The target is the FAD assembly factor SdhE from Ruminobacter.

Target sequence: MKTESQWDSLKWKSRRGMKELDLMLEPYVNDYLPQASDQEFDEYNTFLDCTDLELVRYLLRRQTPVDPLVVKVVNSIIAYHEKILKENIG

Starting minibinder sequence: SYDVYFEKIDEIREALRTQEFTLVELYPIWLEMGNVLLDFVDAIERAIEEAEEAGDDEEVERLEEIMERFEKAYAEASDALAAAYEKAKAQ

Predicted complex (target, then binder):
Amino acid sequence: MKTESQWDSLKWKSRRGMKELDLMLEPYVNDYLPQASDQEFDEYNTFLDCTDLELVRYLLRRQTPVDPLVVKVVNSIIAYHEKILKENIG
Amino acid sequence: SYDVYFEKIDEIREALRTQEFTLVELYPIWLEMGNVLLDFVDAIERAIEEAEEAGDDEEVERLEEIMERFEKAYAEASDALAAAYEKAKAQ
């Protein structure tokens, strides 16, 4: 059970200043993550400890994270976006 | 040289500013922009490391200036992408 303050903090942390990262992260945080478990919330919060360049490398699959928890989150974000794009092509 | 990275990112920026795109079309553009960035960063960070190992302070300064200029160019393309996404979402 995450509080409003925890959600506000996570949304703030998700805004990286690289606008293309924000475009990938904001829909995930706003549209997917509220339906996800508290565990997924905590895992995503940990993923955000990576640097902006690390996040870009991971999301473009140019580098595989060492931490399998980070791998899980990266896969979840990519899967979310691919699903949304597929649904909007139709 | 690093001119190819500037040319690619400027071309992407101009396309984003002058054409209309759907969300489907913007996703591969996002991927291309990220790959241009990472190719540039990989090349220039390697060059900076080599210049530092050689003790070539003038080359380090030159490369850091190039990196700063690219970061500005990339930020402009990133802003254009964000604007194109907002426009596409309003459709």

Every structure and every effect on binding reported here came from computation, not from experiment.

The first mutant, A73R, was predicted to make no real difference. Position 73, on the binder's third helix, had no steady target contact as either alanine or arginine, so the added positive charge apparently found no partner. The starting design was kept.

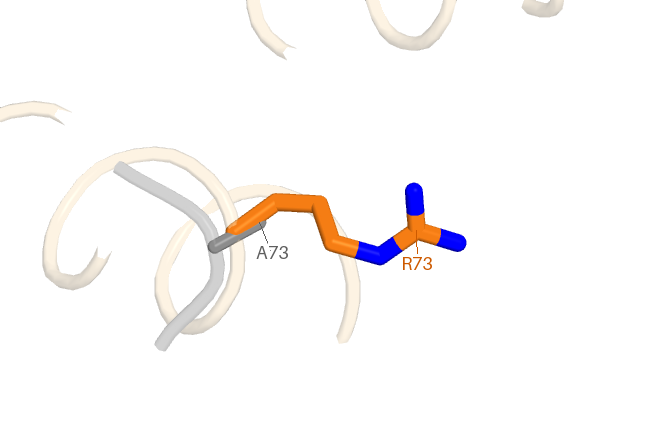
A73R, with the old side chain in gray and the new one in orange; target residues, blue in these close-ups, are too distant to be drawn here. Dashes in these pictures mark polar contacts in a single prediction; a bond that most other predictions lack is treated as absent in the text.

The modelled interface of Y74F/E86K was far better than that of the starting design. Both positions lie on helix 3. Y74 had packed on the target's E20 and hydrogen-bonded to it, and F74, lacking the hydroxyl, kept only the packing. The binder's W30 gained a hydrogen bond to E20, while its S78 lost bonds to the target backbone and its Y27 left the target's M24. Position 86 made no steady contact either way. Removing the hydroxyl may have freed E20 to pair with the tryptophan, but neither replacement was tested alone. Both were carried forward.

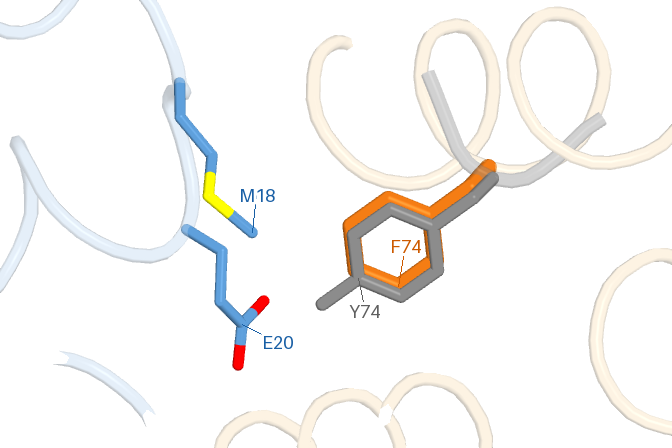
Y74F, shown with target residues M18 and E20.

The predicted grip of N35R/D42S on the target loosened. On binder helix 2, N35 had hydrogen-bonded to the target's R62, and D42 had formed salt bridges with R57 and R62. R35 only grazed the target's L60 and R62, and S42 had no steady contact. Taking away a negative charge and adding a positive one probably suited this arginine-rich patch poorly, and the pair was dropped.

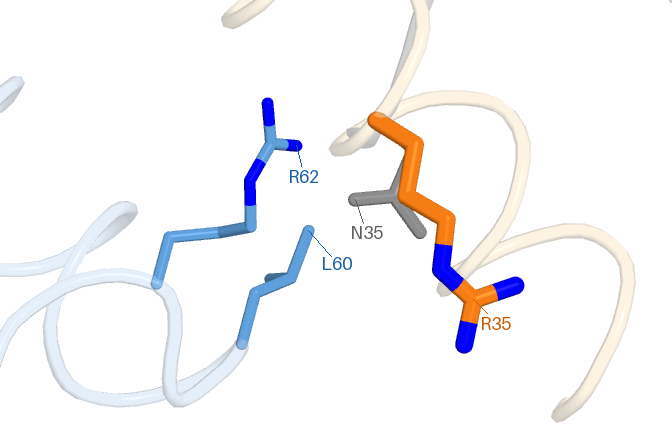
N35R, shown with target residues L60 and R62.

In predicted binding, W30T fell far short of the best design so far. W30, on helix 2, had hydrogen-bonded to both the side chain and backbone of the target's E20 while packing on E20, M24 and L60. Threonine kept the packing on E20 and M24 but lost both bonds and the reach to L60. New contacts elsewhere, including a salt bridge from binder K89 to target E26, did not compensate. A small side chain apparently could not stand in for the indole, which offers a broad surface and a hydrogen-bond donor together.

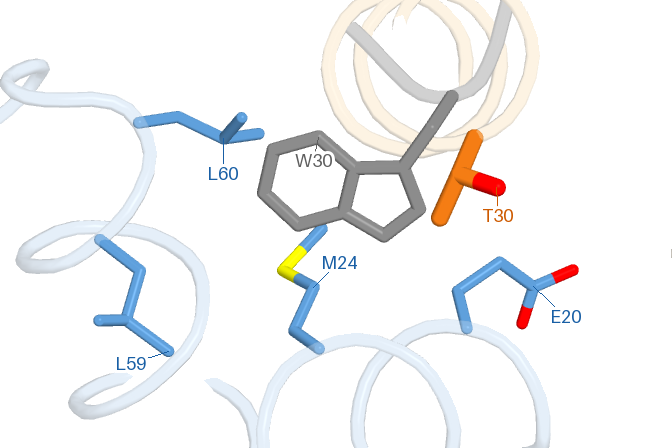
W30T, shown with target residues E20, M24, L59 and L60.

With the best design so far as the baseline, L23H lowered the computed affinity. The binder's L23, on helix 2, had just brushed the target's L85 and N88, whereas histidine made no steady contact. Binder Y27 regained its packing on target M24. These small shifts did not clearly explain the decline, and leucine stayed.

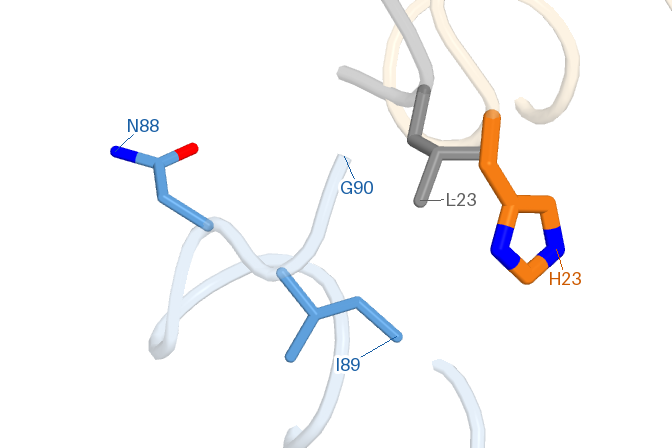
L23H on the binder, shown with target residues N88, I89 and G90.

For D42E, the prediction was essentially no change. Aspartate had bridged the target's R57 and R62, and the longer glutamate paired with R62 alone. Keeping a negative charge near the arginines seemed to matter more than engaging both. With nothing gained, D42 was retained.

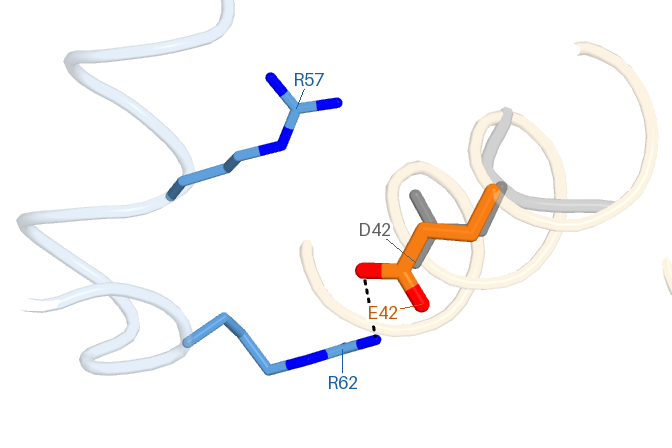
D42E, shown with target residues R57 and R62.

The computed interface of L23M/A82K was far worse than that of the best design so far. Methionine lost the binder leucine's faint contacts with target L85 and N88. On helix 3, A82 had lightly touched the target's K19 and L23, while K82 grazed only L23. Binder D79 gained packing on K19. A lysine so near the target's own lysine may have been repelled, but the two replacements could not be judged separately, and neither was kept.

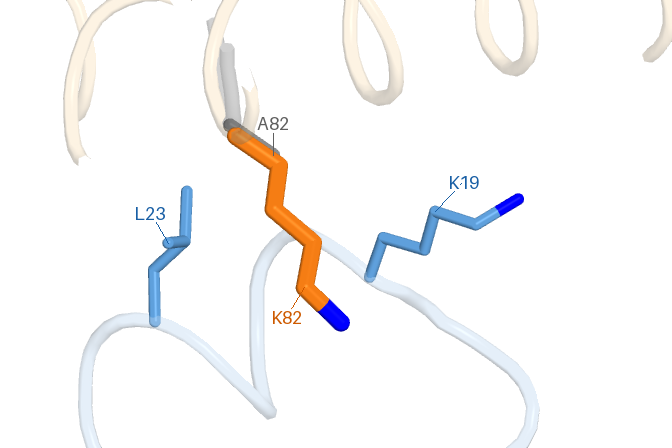
A82K, shown with target residues K19 and L23.

With S78Y, the modelled hold on the target weakened sharply. S78, on helix 3, had been in light contact with the target's K19 and E20. The mutant could not be placed on the target with confidence, so no new contacts could be described. Most likely there was too little room for an aromatic ring where the helix passed these residues.

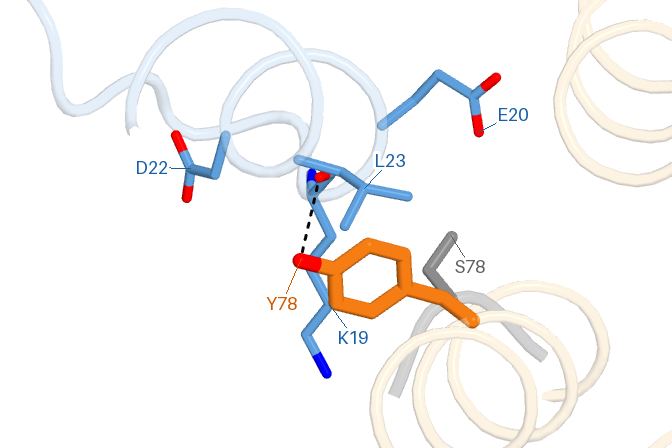
S78Y, shown with target residues K19, E20, D22 and L23.

M33H/A75D was predicted to outperform the best design so far. M33, on helix 2, had only skimmed the target's E20, and H33 formed a hydrogen bond to it. Position 75, on helix 3, had no steady contact before or after. Elsewhere, binder L23 settled against target N88, and binder F74 stopped packing on E20. Giving the carboxylate another polar partner was a plausible source of the gain, although a contribution from D75 could not be excluded. Both replacements were carried forward.

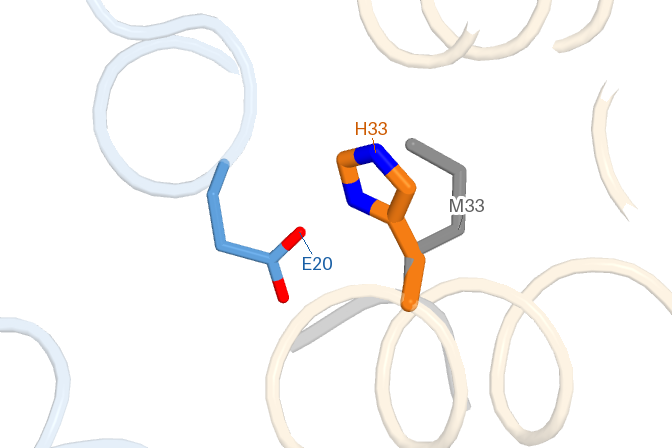
M33H, shown with target residue E20.

Against this new baseline, L81R greatly lowered the expected affinity. L81, on helix 3, had packed on the target's L23. Arginine kept that contact and added a salt bridge to the target's E20, but the binder lost a hydrogen bond from its G34 backbone to E20, along with the packing of its A82 on target K19. Additional packing by binder W30, H33 and F74 did not rescue the mutant. The arginine probably disturbed the existing arrangement around E20, showing that a new salt bridge can cost more than it brings.

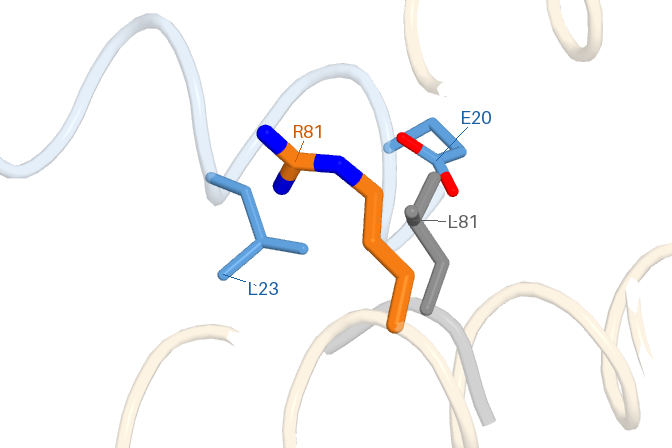
L81R, shown with target residues E20 and L23.

The computed verdict on A82R was that it bound less well. Alanine and arginine both packed on the target's K19. Binder V24 and D79 gained packing on target N88 and K19, respectively, while binder L23 and V41 lost theirs on N88 and L53. As with the earlier lysine here, a long, positive side chain beside K19 may have been unfavorable in both charge and size. A82 stayed.

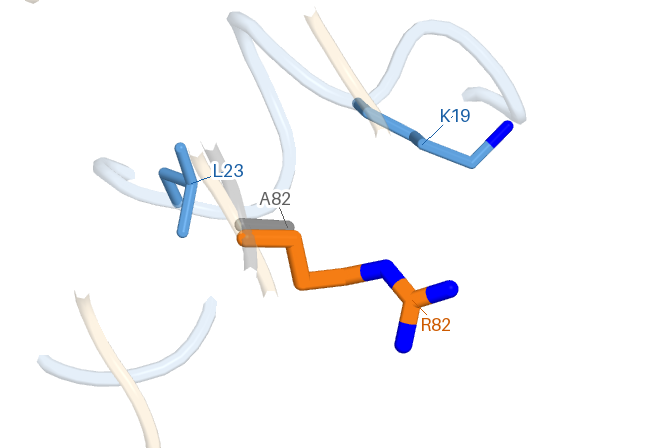
A82R, shown with target residues K19 and L23.

The predicted interface of S78G improved on that of the best design so far. Serine had by then been packing on the target's K19, and glycine hardly touched it, so the contacts alone did not explain the gain. Taken with the tyrosine result, it suggested a tight spot where less bulk let the two proteins fit together more comfortably. G78 was carried forward.

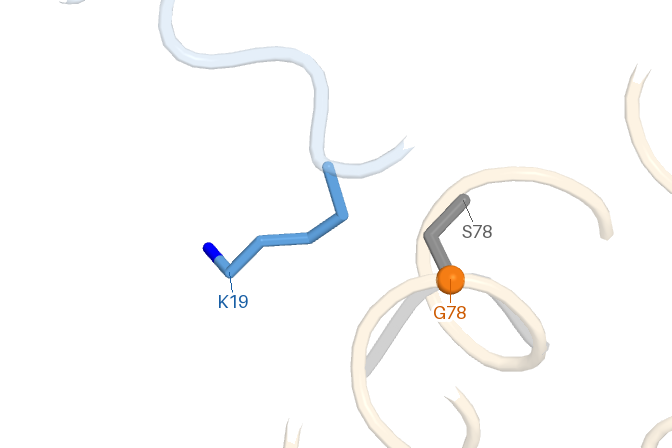
S78G, shown with target residue K19.

The modelled grip of N35K neither tightened nor loosened appreciably. Lysine gave up the asparagine's hydrogen bond to the target's R62 and only brushed L60 and R62, while binder V24 gained packing on target N88. That bond therefore looked dispensable, and a positive charge tolerable. This hinted that the earlier N35R/D42S had suffered mainly from losing the aspartate. N35 was left in place.

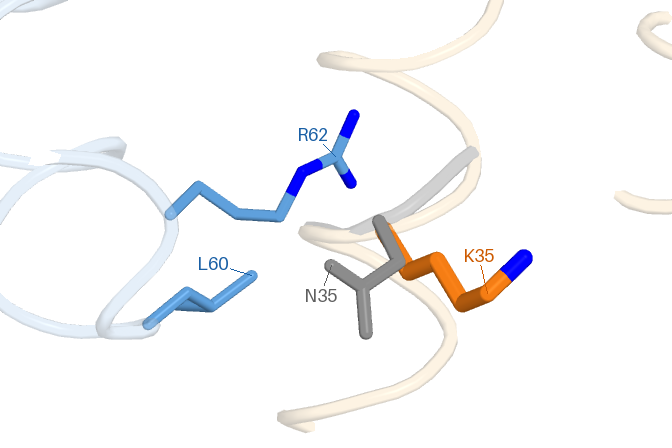
N35K, shown with target residues L60 and R62.

In computed binding, L23A/L38I trailed the best design so far by a wide margin. Alanine at binder position 23 retained only a faint contact with the target's L85. On helix 2, I38 packed on the same target residues as L38 had, namely V56, R57, L60 and R62, but the binder's D42 lost its salt bridge to R62. Isoleucine branches closer to the backbone and may have fitted this patch differently, though the shortened side chain at 23 could also have been responsible. Both were discarded.

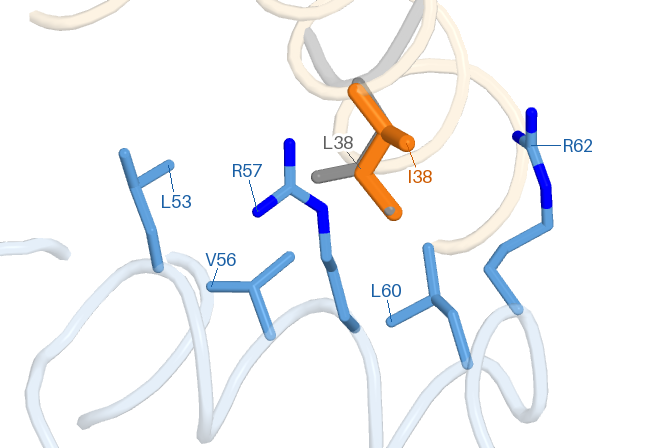
L38I, shown with target residues L53, V56, R57, L60 and R62.

Relative to the best design so far, L38E/E45Q sharply reduced the predicted affinity. No reliable bound arrangement emerged for this mutant. L38 had been nestled against the target's V56, R57, L60 and R62, whereas E45, farther along helix 2, had only skirted L53 and R57. Placing a carboxylate against valine and leucine was the likelier problem, even with arginines nearby, but it was not tested on its own.

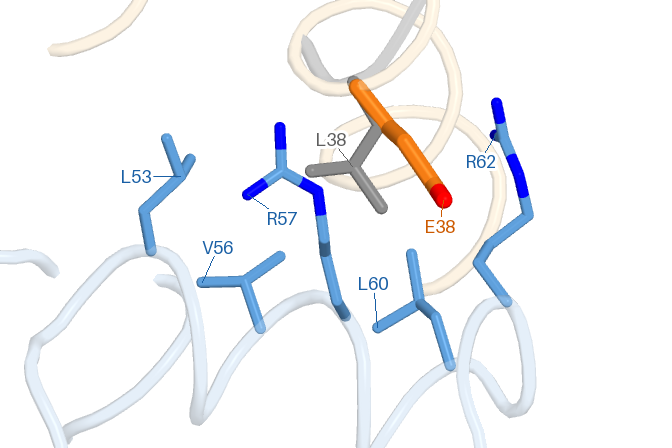
L38E, with the mutant laid onto the earlier design's pose, shown with target residues L53, V56, R57, L60 and R62.

For W30I/N35Q, the prediction was much weaker binding. I30 packed on the target's E20 and L23 but lost the tryptophan's hydrogen bonds to E20 and its packing on M24 and L60. Q35 kept the bond to target R62 and added both packing on L60 and a bond to its backbone. Contacts also shifted elsewhere, with binder F74 leaving target M18 and binder V41 leaving L53. Given the W30T result, losing the indole probably outweighed anything glutamine offered. The pair was rejected.

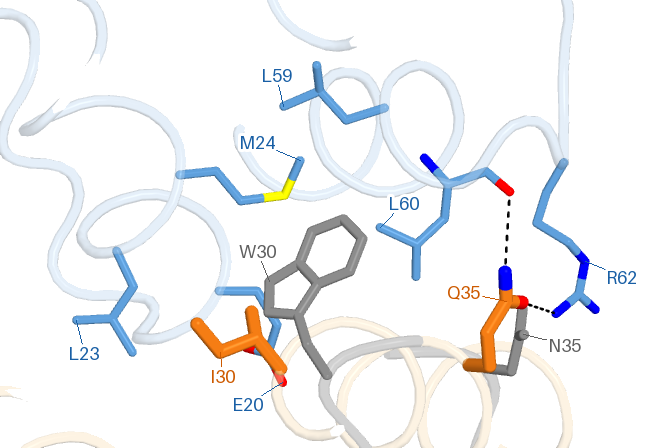
W30I/N35Q, shown with target residues E20, L23, M24, L59, L60 and R62.

The modelled interface of E45R was about equal to that of the best design so far. Glutamate had lightly touched the target's L53 and R57, and arginine grazed only L53. Tolerance of a full charge reversal suggested that this position was peripheral, and pointed further toward L38E as the trouble in L38E/E45Q. E45 was retained.

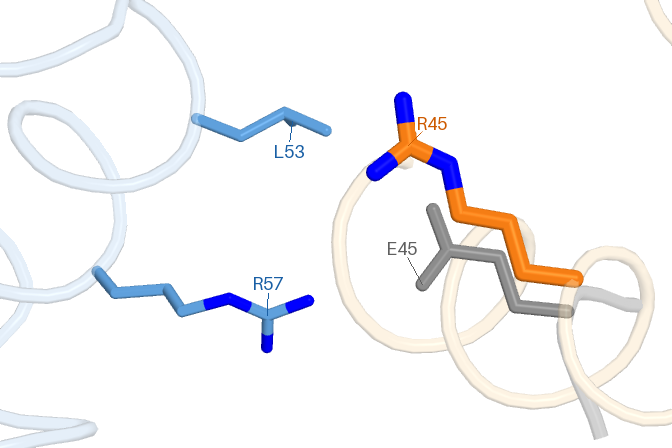
E45R, shown with target residues L53 and R57.

The best design overall combined M33H, Y74F, A75D, S78G and E86K, and was predicted to bind far better than the starting design, with a confidently modelled interface.

Final sequence: SYDVYFEKIDEIREALRTQEFTLVELYPIWLEHGNVLLDFVDAIERAIEEAEEAGDDEEVERLEEIMERFEKAFDEAGDALAAAYKKAKAQ

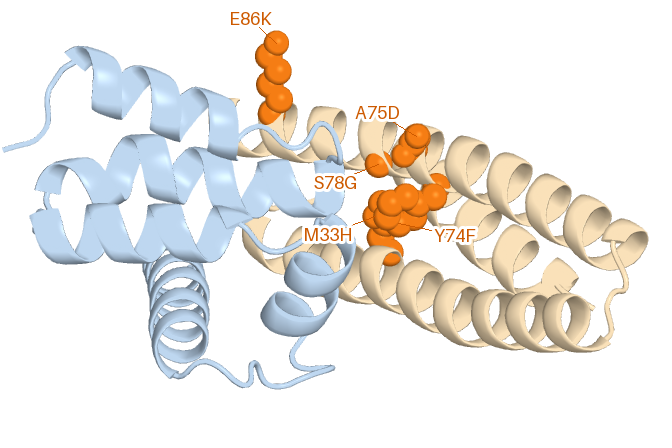
The whole final complex, with the target in pale blue, the binder in pale orange and the side chains that differ from the start as orange spheres.

Overall, the predictions favored a binder that surrounded the target's E20 with hydrogen-bond partners from helix 2: W30, H33 and the backbone of G34. Tryptophan at 30 also covered the target's M24 and L60, and both mutants with a smaller residue there fared far worse. Farther along that helix, the models favored leucine at 38 against the target's V56 and L60, and an acidic residue at 42 facing R57 and R62, with binder D39 also pairing with R62. Binder V24, Y27 and V41 supplied further packing, and leucine remained the preferred residue at 23.

On helix 3, the favored design placed F74 against the target's M18, L81 and Y85 against its L23, and D79 in a salt bridge with its K19. It kept side chains minimal near K19, with glycine at 78 and alanine at 82. Positions 35, 45 and 73 accepted a positive charge without benefit, and the value of D75 and K86, which made no steady target contact, remained unresolved. The predictions argued against bulk at 78, long positive side chains at 81 or 82, and probably also a charge at 38 or the loss of the acid at 42.